How does an antibody grip a surface where long, charged side chains lie beside exposed hydrophobic ones? The site on this NlpC/P60 domain-containing protein mixes lysines, arginines and glutamates with leucine, methionine and aromatic rings, and any charge buried there needs a partner to replace its water.

Target: MLRKTIILLLFFAITACGPGKKRRTYSKTRTVTVEGSNTDTSPKPKSKKEGRKNAKANRIISTALTYSGTRYKYGGTTKKGMDCSGLVYVSLKENDIMFPRTSYQMALEGEKIQIARVEKGDLLFFKTSKTGKRINHVGLVVDVKGNDIKFIHATTSRGVLVSSLREGYWNSAFVKAMRIL

Starting antibody Fv: VH: DVQLQESGPSLVKPSQTLSLTCSVTGDSSRFNAYSWIRKFPGNRLEYMGYVDDYGDIYYNPSLKSRISITRDTSKNQYYLDLNSVTTEDTATYYCANGPLRYWGQGTLVTVSA VL: DIVLTQSPATLSVTPGNSVSLSCRASQSIDEFLHWYQQKSHESPRLLIKYASERLSGIPSRFRGRGRGTRFRLSINSVETEDFGMYFCQQSVGENWTFGGGTKLEIK

Structure prediction before any mutation:
Amino acid sequence: MLRKTIILLLFFAITACGPGKKRRTYSKTRTVTVEGSNTDTSPKPKSKKEGRKNAKANRIISTALTYSGTRYKYGGTTKKGMDCSGLVYVSLKENDIMFPRTSYQMALEGEKIQIARVEKGDLLFFKTSKTGKRINHVGLVVDVKGNDIKFIHATTSRGVLVSSLREGYWNSAFVKAMRIL
Amino acid sequence: DVQLQESGPSLVKPSQTLSLTCSVTGDSSRFNAYSWIRKFPGNRLEYMGYVDDYGDIYYNPSLKSRISITRDTSKNQYYLDLNSVTTEDTATYYCANGPLRYWGQGTLVTVSA
Amino acid sequence: DIVLTQSPATLSVTPGNSVSLSCRASQSIDEFLHWYQQKSHESPRLLIKYASERLSGIPSRFRGRGRGTRFRLSINSVETEDFGMYFCQQSVGENWTFGGGTKLEIK
């Protein structure tokens, strides 16, 4: 029974039909337990430098959230329409931070962050293309509660919205997290 | 604290393959991609390409028929292979992280009969 | 390819004086230009990214300016440790290119 279902799902994956067909694959991002992020530390007083970084992250997040509901437009950077990297690019640029315009170039910047240590303001990178092999999607982390990571991004079907990394589609498409602040 | 170090032959004969290793030590878990750059006699720098930690690659079009950049993330090692070399490939070869923030010391490779 | 032309090729200066190095792009590269210093027997060191963003630990006497096709690196009150080669590099797309360099030397 289970093996026949798995074969059927692989059959659909071979046809490259729709991102709605989720695989139950072993991915470190698919693990519901993000061990270490909440068990490593008690709340500690933040340094002056860390406080300034948190404030900057909050401003960038606030900027990104003002674009919620904006429809998708390839190459767009305005409320008339924007793409995934356009949202991140504009949110950083309006806060005096220059950054690459495309998601695959953005993925070269900053430092890689283990999923268990992701914080507000970090970037999440994804491969959602059916035919391409490189990173083609990016989102900005807006909240972390335990192992529930929420990010804002521009989607082709729903425009700019907040999604959870626990959602199977985004979990299986996830590639890496980067810290740029 | 991260260090990158190039290793490989200092002398290669024309028509052979130049093979270099970049070894990364220290806290390299923060790096996401690795680049190769070379500096010719006369101080001209050329970006050769990168490989990232998920196997995505870029090669400079001027080199793409001859170049291969690969990785072994379990050893924190990254490799450059340049096929069919000529004396014009004599250069100091550097490895660096993706955005060229951290560089190795460089290794001079001479291509000579 | 996007060609970056640096001038002058060599710049002789007495320590304490100020200098300005030029980088010109063959087409607009917006602010996607970066400056490197390379001293003798050392690897390149990134000084400034995105035309004007000084990296942590780089002295404030280094200042970058420009957008589009014309970029400058200024060094106010040159110090003896500043002598060496300076390269600009563009990061538009993936086909990154470097300028030919400016040698900063003691007068």

H: and L: mark the antibody's heavy and light chains, each numbered sequentially, and unprefixed residues belong to the target. All structures and statements about binding come from computed predictions, with nothing measured. Each variant is built on and compared with the working design, the best so far.

Problem: What follows from H:Y54L in CDR-H2, H:P99Y in CDR-H3 and L:S91D in CDR-L3?

Solution: Predicted affinity falls steeply. H:Y54 lay against V175 and K176, H:P99 grazed L108 and E109, and L:S91 made a backbone hydrogen bond with Q105. The variant cannot be placed reliably, so the cause is unclear.

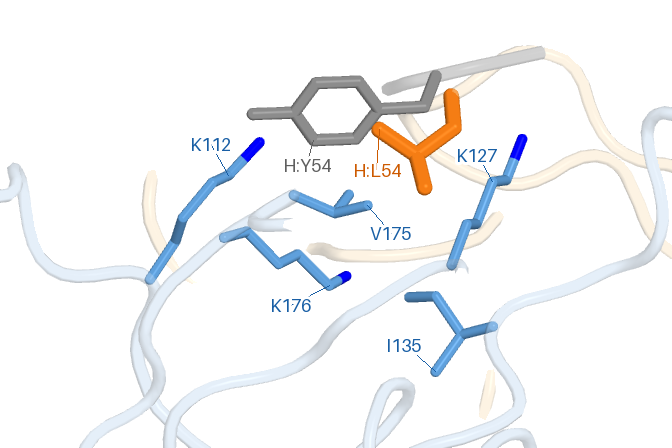
H:Y54L near V175 and K176, with the old side chain gray, the new one orange and target residues blue. Each close-up shows one of several predicted models, with close polar atoms joined by dashes; the description keeps to bonds found in a majority of the models.

Problem: How does H:Y54G fare with L:G93T in CDR-L3?

Solution: Predicted affinity holds about level, and the working design stays. H:G54 trades ring packing for a backbone hydrogen bond with K127. L:T93 loses glycine's backbone bond with Q105, while L:E94 settles against that residue. Gains and losses may cancel.

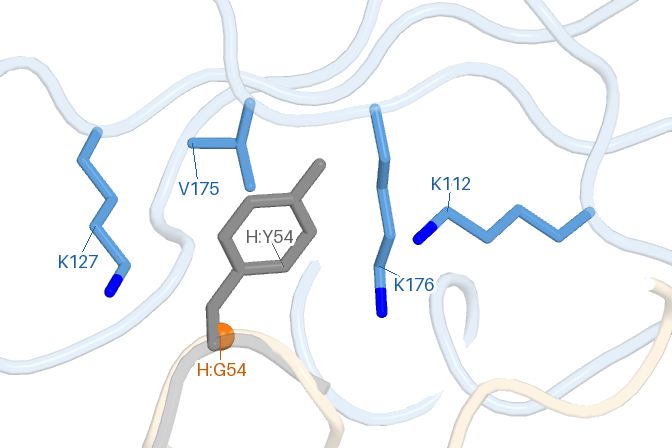
H:Y54G with K127, V175 and K176.

Problem: What happens with H:Y50K in CDR-H2 and L:Y50V in CDR-L2?

Solution: There is a large fall in predicted affinity. H:Y50 covered L108, while L:Y50 rested on M98 and F99 and hydrogen-bonded to E109. Losing both rings plausibly strips away hydrophobic contact, but no dependable pose shows this.

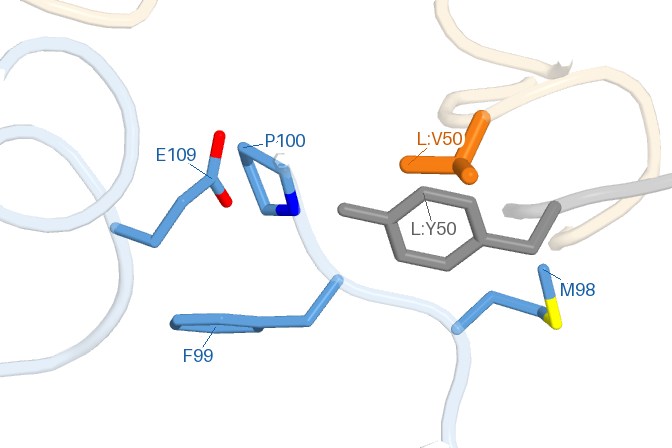
L:Y50V with M98, F99 and E109.

Problem: What do H:S29E in CDR-H1 and L:F32Y in CDR-L1 do?

Solution: Predicted affinity rises, and both swaps enter the working design. L:Y32 keeps phenylalanine's packing on M98 and P100 and, now bearing a hydroxyl, hydrogen-bonds to the F99 backbone. H:E29 bonds to Q114, where serine only brushed K112, and H:Y54 gains a backbone bond with K127. Either swap could be responsible.

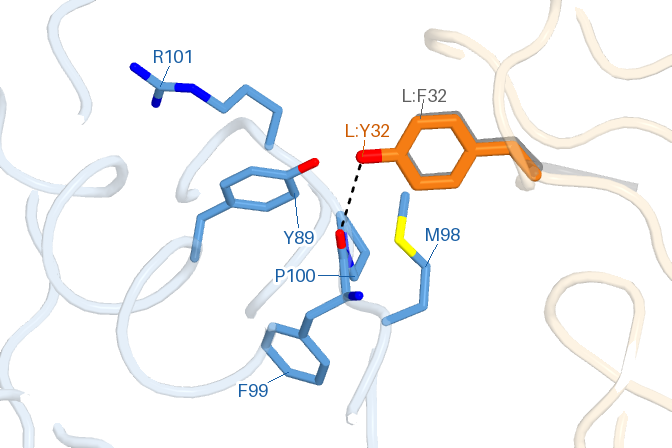
L:F32Y with M98, F99 and P100.

Problem: How does L:E31D in CDR-L1 fare alongside L:G93A?

Solution: Predicted affinity falls. The shorter L:D31 scarcely reaches M98, and L:A93 loses the backbone bond with Q105. L:Y32 also leaves M98 and L:Y50 releases E109, apparently outweighing new contacts with K176 and F99.

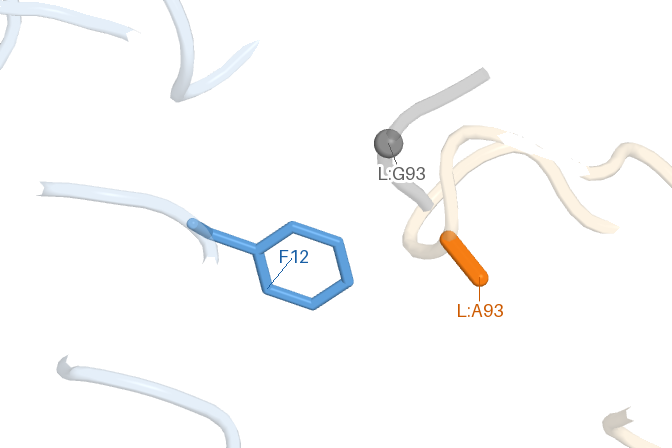
L:G93A and target F12, with the old binder overlaid on the new pose.

Problem: What comes of H:N32G in CDR-H1 with L:G93D?

Solution: The variant rises in predicted affinity and becomes the working design. H:N32 bonded to the A107 backbone and packed on K112, K176 and M178, whereas glycine only skims K176. L:D93 keeps the backbone bond with Q105. These contacts do not explain the gain.

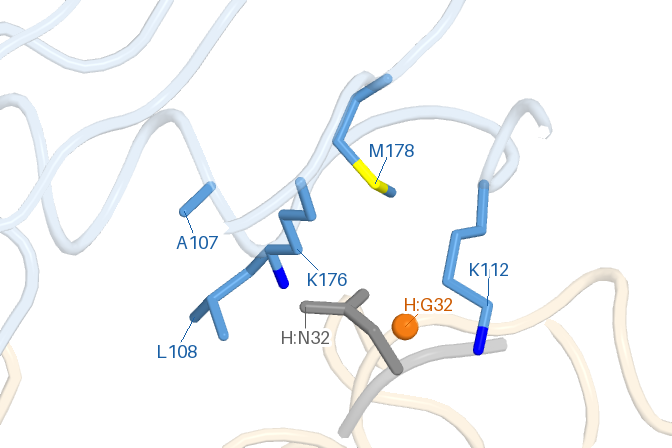
H:N32G with A107, K112, K176 and M178.

Problem: What about H:D52N in CDR-H2 with H:P99V?

Solution: Predicted affinity falls sharply. Neutral H:N52 gives up the salt bridge to K176, and H:V99 finds no lasting contact. The pose shifts, separating H:Y50 from R134, H:Y54 from K176 and H:D56 from K127. Leaving these basic residues without partners may be the cost.

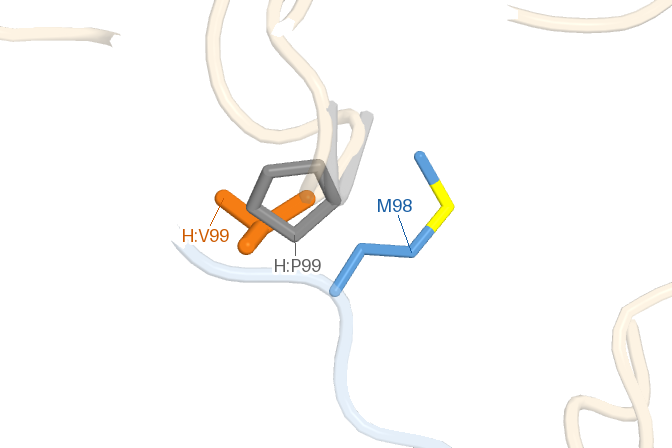
H:P99V and M98, with the old binder overlaid on the new pose.

Problem: What is the effect of L:D30V in CDR-L1 with L:Y50I?

Solution: The fall in predicted affinity is large. L:I50 packs on M98 and F99 but has no hydroxyl for E109, which suggests that packing alone is insufficient here. L:V30 loses a faint contact with Y89, and the H:Y50 bond to R134 also goes.

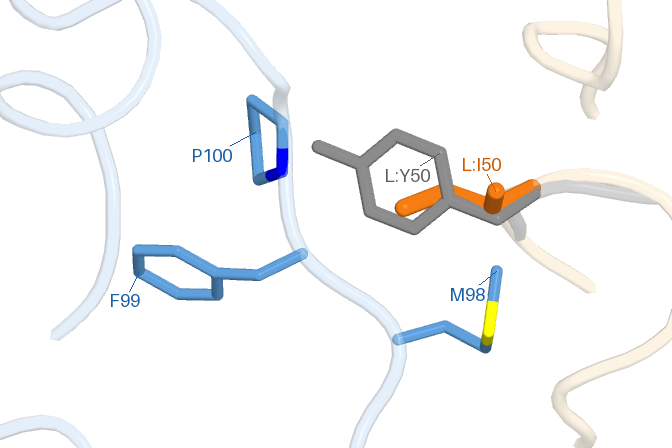
L:Y50I with M98, F99 and P100, the old binder overlaid on the new pose.

Problem: How does a variant fare with H:D56V in CDR-H2 plus L:V92Y and L:W96P in CDR-L3?

Solution: Its predicted affinity falls a long way. H:V56 still lies against R134 but loses aspartate's salt bridge to K127 and hydrogen bond to the I135 backbone. Proline abandons tryptophan's packing on L108, while L:Y92, like valine, hardly meets Q105. H:Y50 also releases R134. Both polar and hydrophobic losses probably contribute.

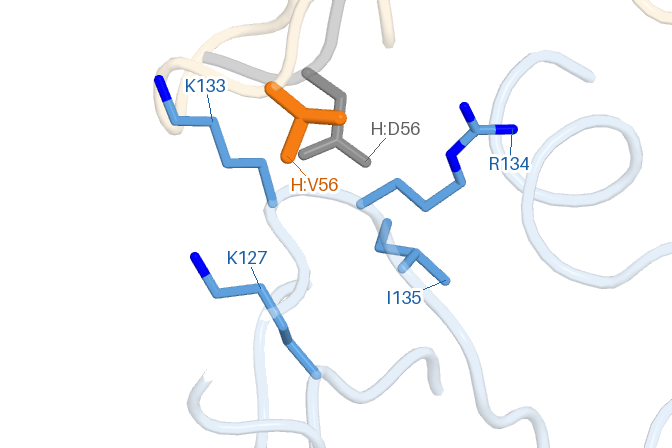
H:D56V with K127, R134 and I135.

Problem: What results from H:D52T, H:Y54D and H:P99S?

Solution: Predicted affinity rises, and all three swaps are kept. H:T52 surrenders the K176 salt bridge, but H:D54 bridges both K127 and K176 while still touching V175. H:D53 and the H:G32 backbone also engage K176. H:D56 switches its salt bridge from K127 to R134, and H:S99 packs on E109. Better charge pairing plausibly outweighs lost hydrogen bonds to I135 and Q105.

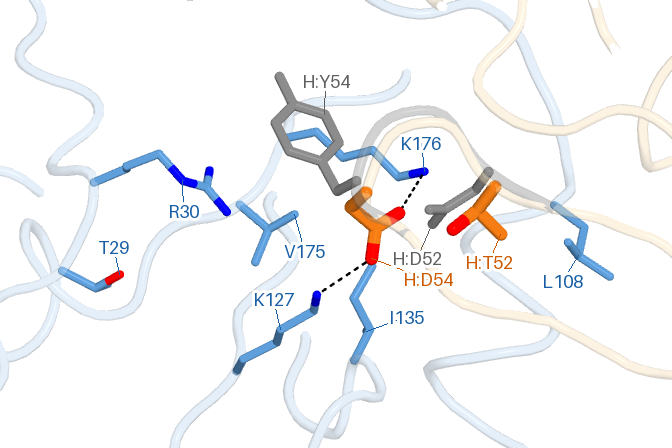
H:Y54D and H:D52T with L108, K127, V175 and K176.

Problem: What do L:S91K and L:E94K, both in CDR-L3, bring?

Solution: They bring a fall in predicted affinity. L:K91 gains a salt bridge to E109, but L:Y50 loses its bond there. L:K94 still packs on Y104, yet sets a positive charge beside R134, glutamate's former partner, and H:Y50 loses R134 too. Repulsion is a likely contributor.

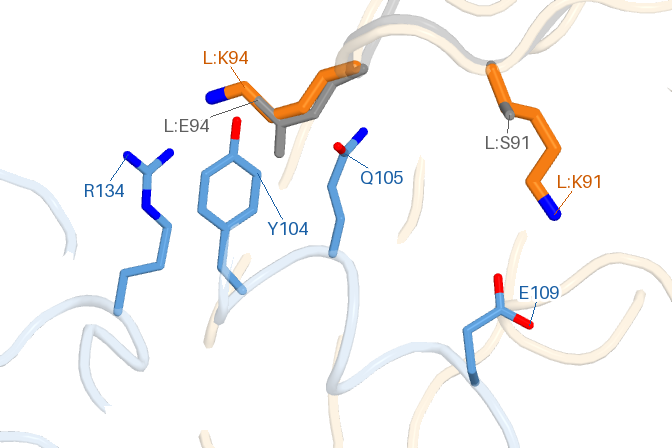
L:E94K and L:S91K with Y104, E109 and R134.

Problem: Where do L:E31Q and L:V92K lead?

Solution: Predicted affinity is essentially unchanged, so neither is adopted. L:Q31 packs on M98 as glutamate did, suggesting that length matters more than charge there. L:K92 remains at the fringe of Q105.

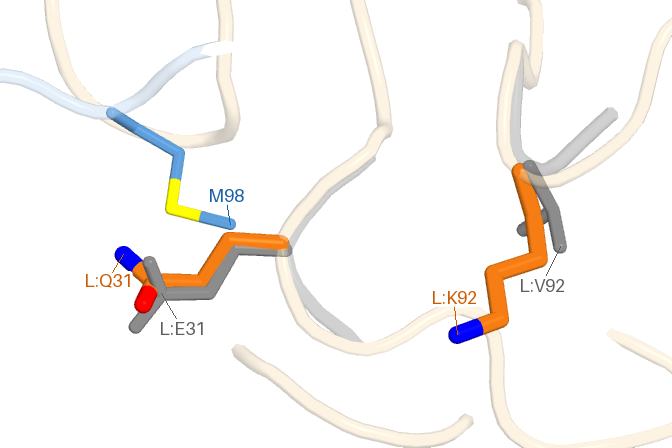
L:E31Q and L:V92K with M98.

Problem: What happens when H:D54L joins H:S99V and H:Y102F in CDR-H3?

Solution: Predicted affinity falls heavily. H:L54 packs on I135 and V175 but cannot pair with either lysine. H:G32 loses K176, and H:Y50 and H:D56 lose their bonds to R134. New contacts, including H:V99 on L108, seem poor compensation. Neither residue at H:102 holds the target.

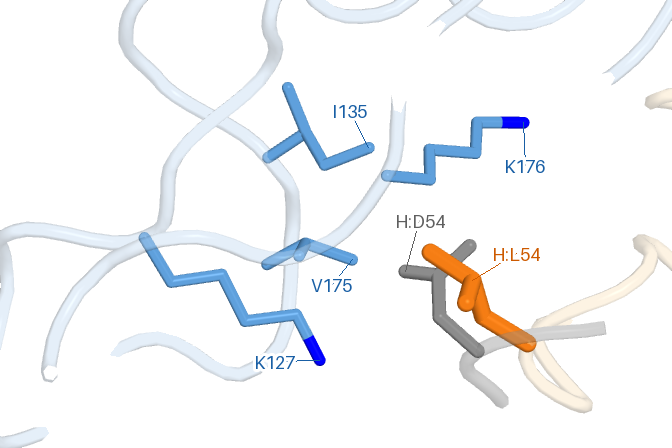
H:D54L with K127, I135, V175 and K176.

Problem: What if H:D54Y, H:S99P and L:D93G restore three starting residues?

Solution: Predicted affinity falls. H:Y54 packs on I135, V175 and K176 without aspartate's salt bridges, and H:P99 draws back from E109. L:G93 regains a backbone bond with Q105, which appears insufficient to offset the lost charge pairing.

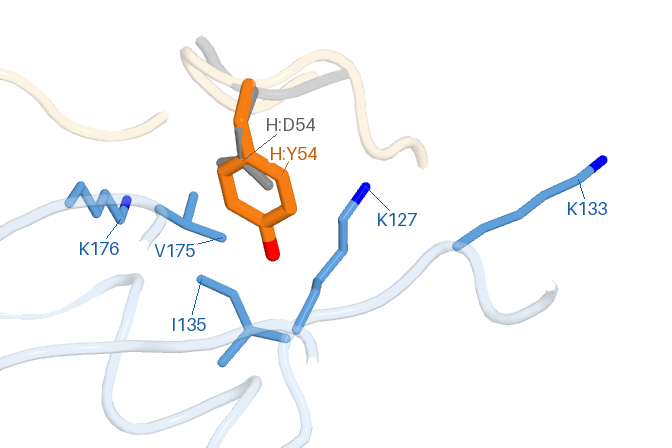
H:D54Y with K127, I135, V175 and K176.

Problem: How do H:I57L in CDR-H2 and L:D93W perform?

Solution: The pair makes predicted affinity fall. H:L57 and L:W93 turn marginal contacts into backbone hydrogen bonds with R134 and Q105, respectively, so the contacts leave this result unexplained.

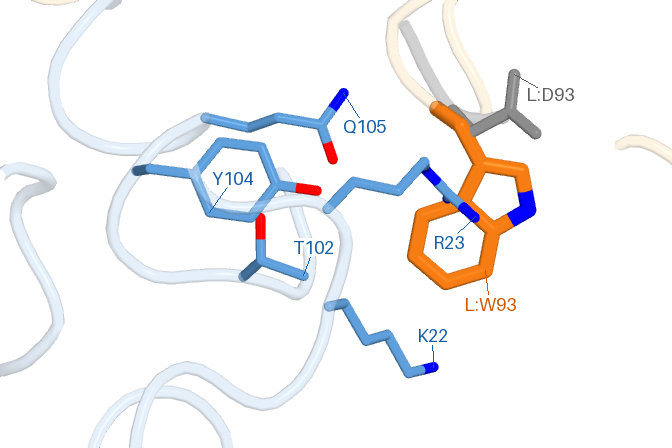
L:D93W with T102, Y104 and Q105.

Problem: What is the outcome of L:S91L with L:E94Q?

Solution: A fall in predicted affinity follows. L:Q94 keeps the packing on Y104 but replaces the R134 salt bridge with a hydrogen bond, probably a weaker link. L:L91 makes no stable contact where serine grazed Q105, and H:Y50 loses its R134 bond.

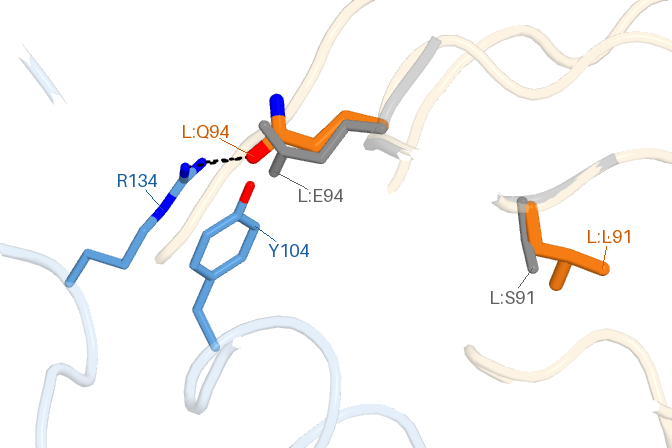
L:E94Q and L:S91L with Y104 and R134.

Problem: What do H:G32E and H:A33Y in CDR-H1 produce?

Solution: Predicted affinity falls far. H:G32 made a backbone bond with K176, and H:A33 sat lightly against L108. Larger side chains may crowd this spot, though no trustworthy pose is available to check.

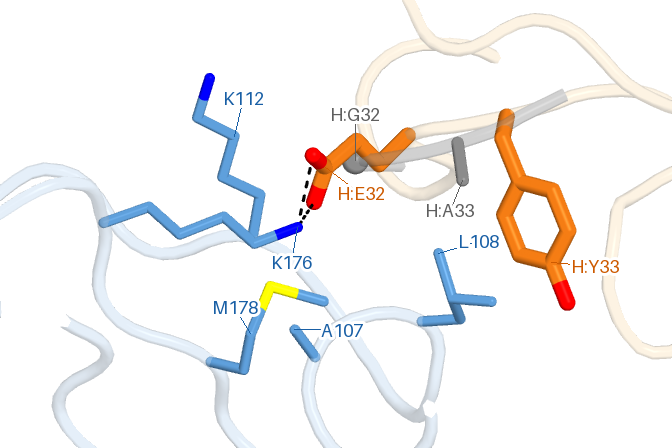
H:G32E and H:A33Y with L108, K112 and K176.

The best design overall carries H:S29E, H:N32G, H:D52T, H:Y54D, H:P99S, L:F32Y and L:G93D. Its predicted affinity is far above that of the start, and its interface is modelled with confidence.

Final design: VH: DVQLQESGPSLVKPSQTLSLTCSVTGDSERFGAYSWIRKFPGNRLEYMGYVTDDGDIYYNPSLKSRISITRDTSKNQYYLDLNSVTTEDTATYYCANGSLRYWGQGTLVTVSA VL: DIVLTQSPATLSVTPGNSVSLSCRASQSIDEYLHWYQQKSHESPRLLIKYASERLSGIPSRFRGRGRGTRFRLSINSVETEDFGMYFCQQSVDENWTFGGGTKLEIK

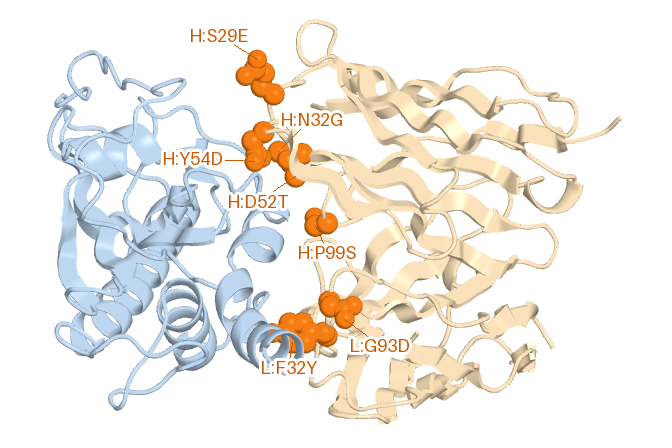
The final complex, with the target pale blue, the binder pale orange and side chains changed from the start as orange spheres.

Because swaps came in groups, single-position preferences are inferences. The predictions favor acids facing the target's basic residues: H:D53 for K112 and K176, H:D54 for K127 and K176, and H:D56 and L:E94 for R134. H:R30 supplies the opposite charge for E111.

They also favor aromatic rings on the hydrophobic patches, with H:Y50 and L:W96 on L108, L:Y32 on M98 and P100, and L:Y50 on M98. Each of these tyrosines adds a hydrogen bond, to R134, the F99 backbone and E109, respectively. Small residues suit H:32, H:33 and H:99, while L:31 seems to need enough length to reach M98.

On the same predictions, avoid replacing the CDR-H2 aspartates with hydrophobic residues, removing those rings, crowding CDR-H1, or placing a neutral or positive side chain at L:94 opposite R134.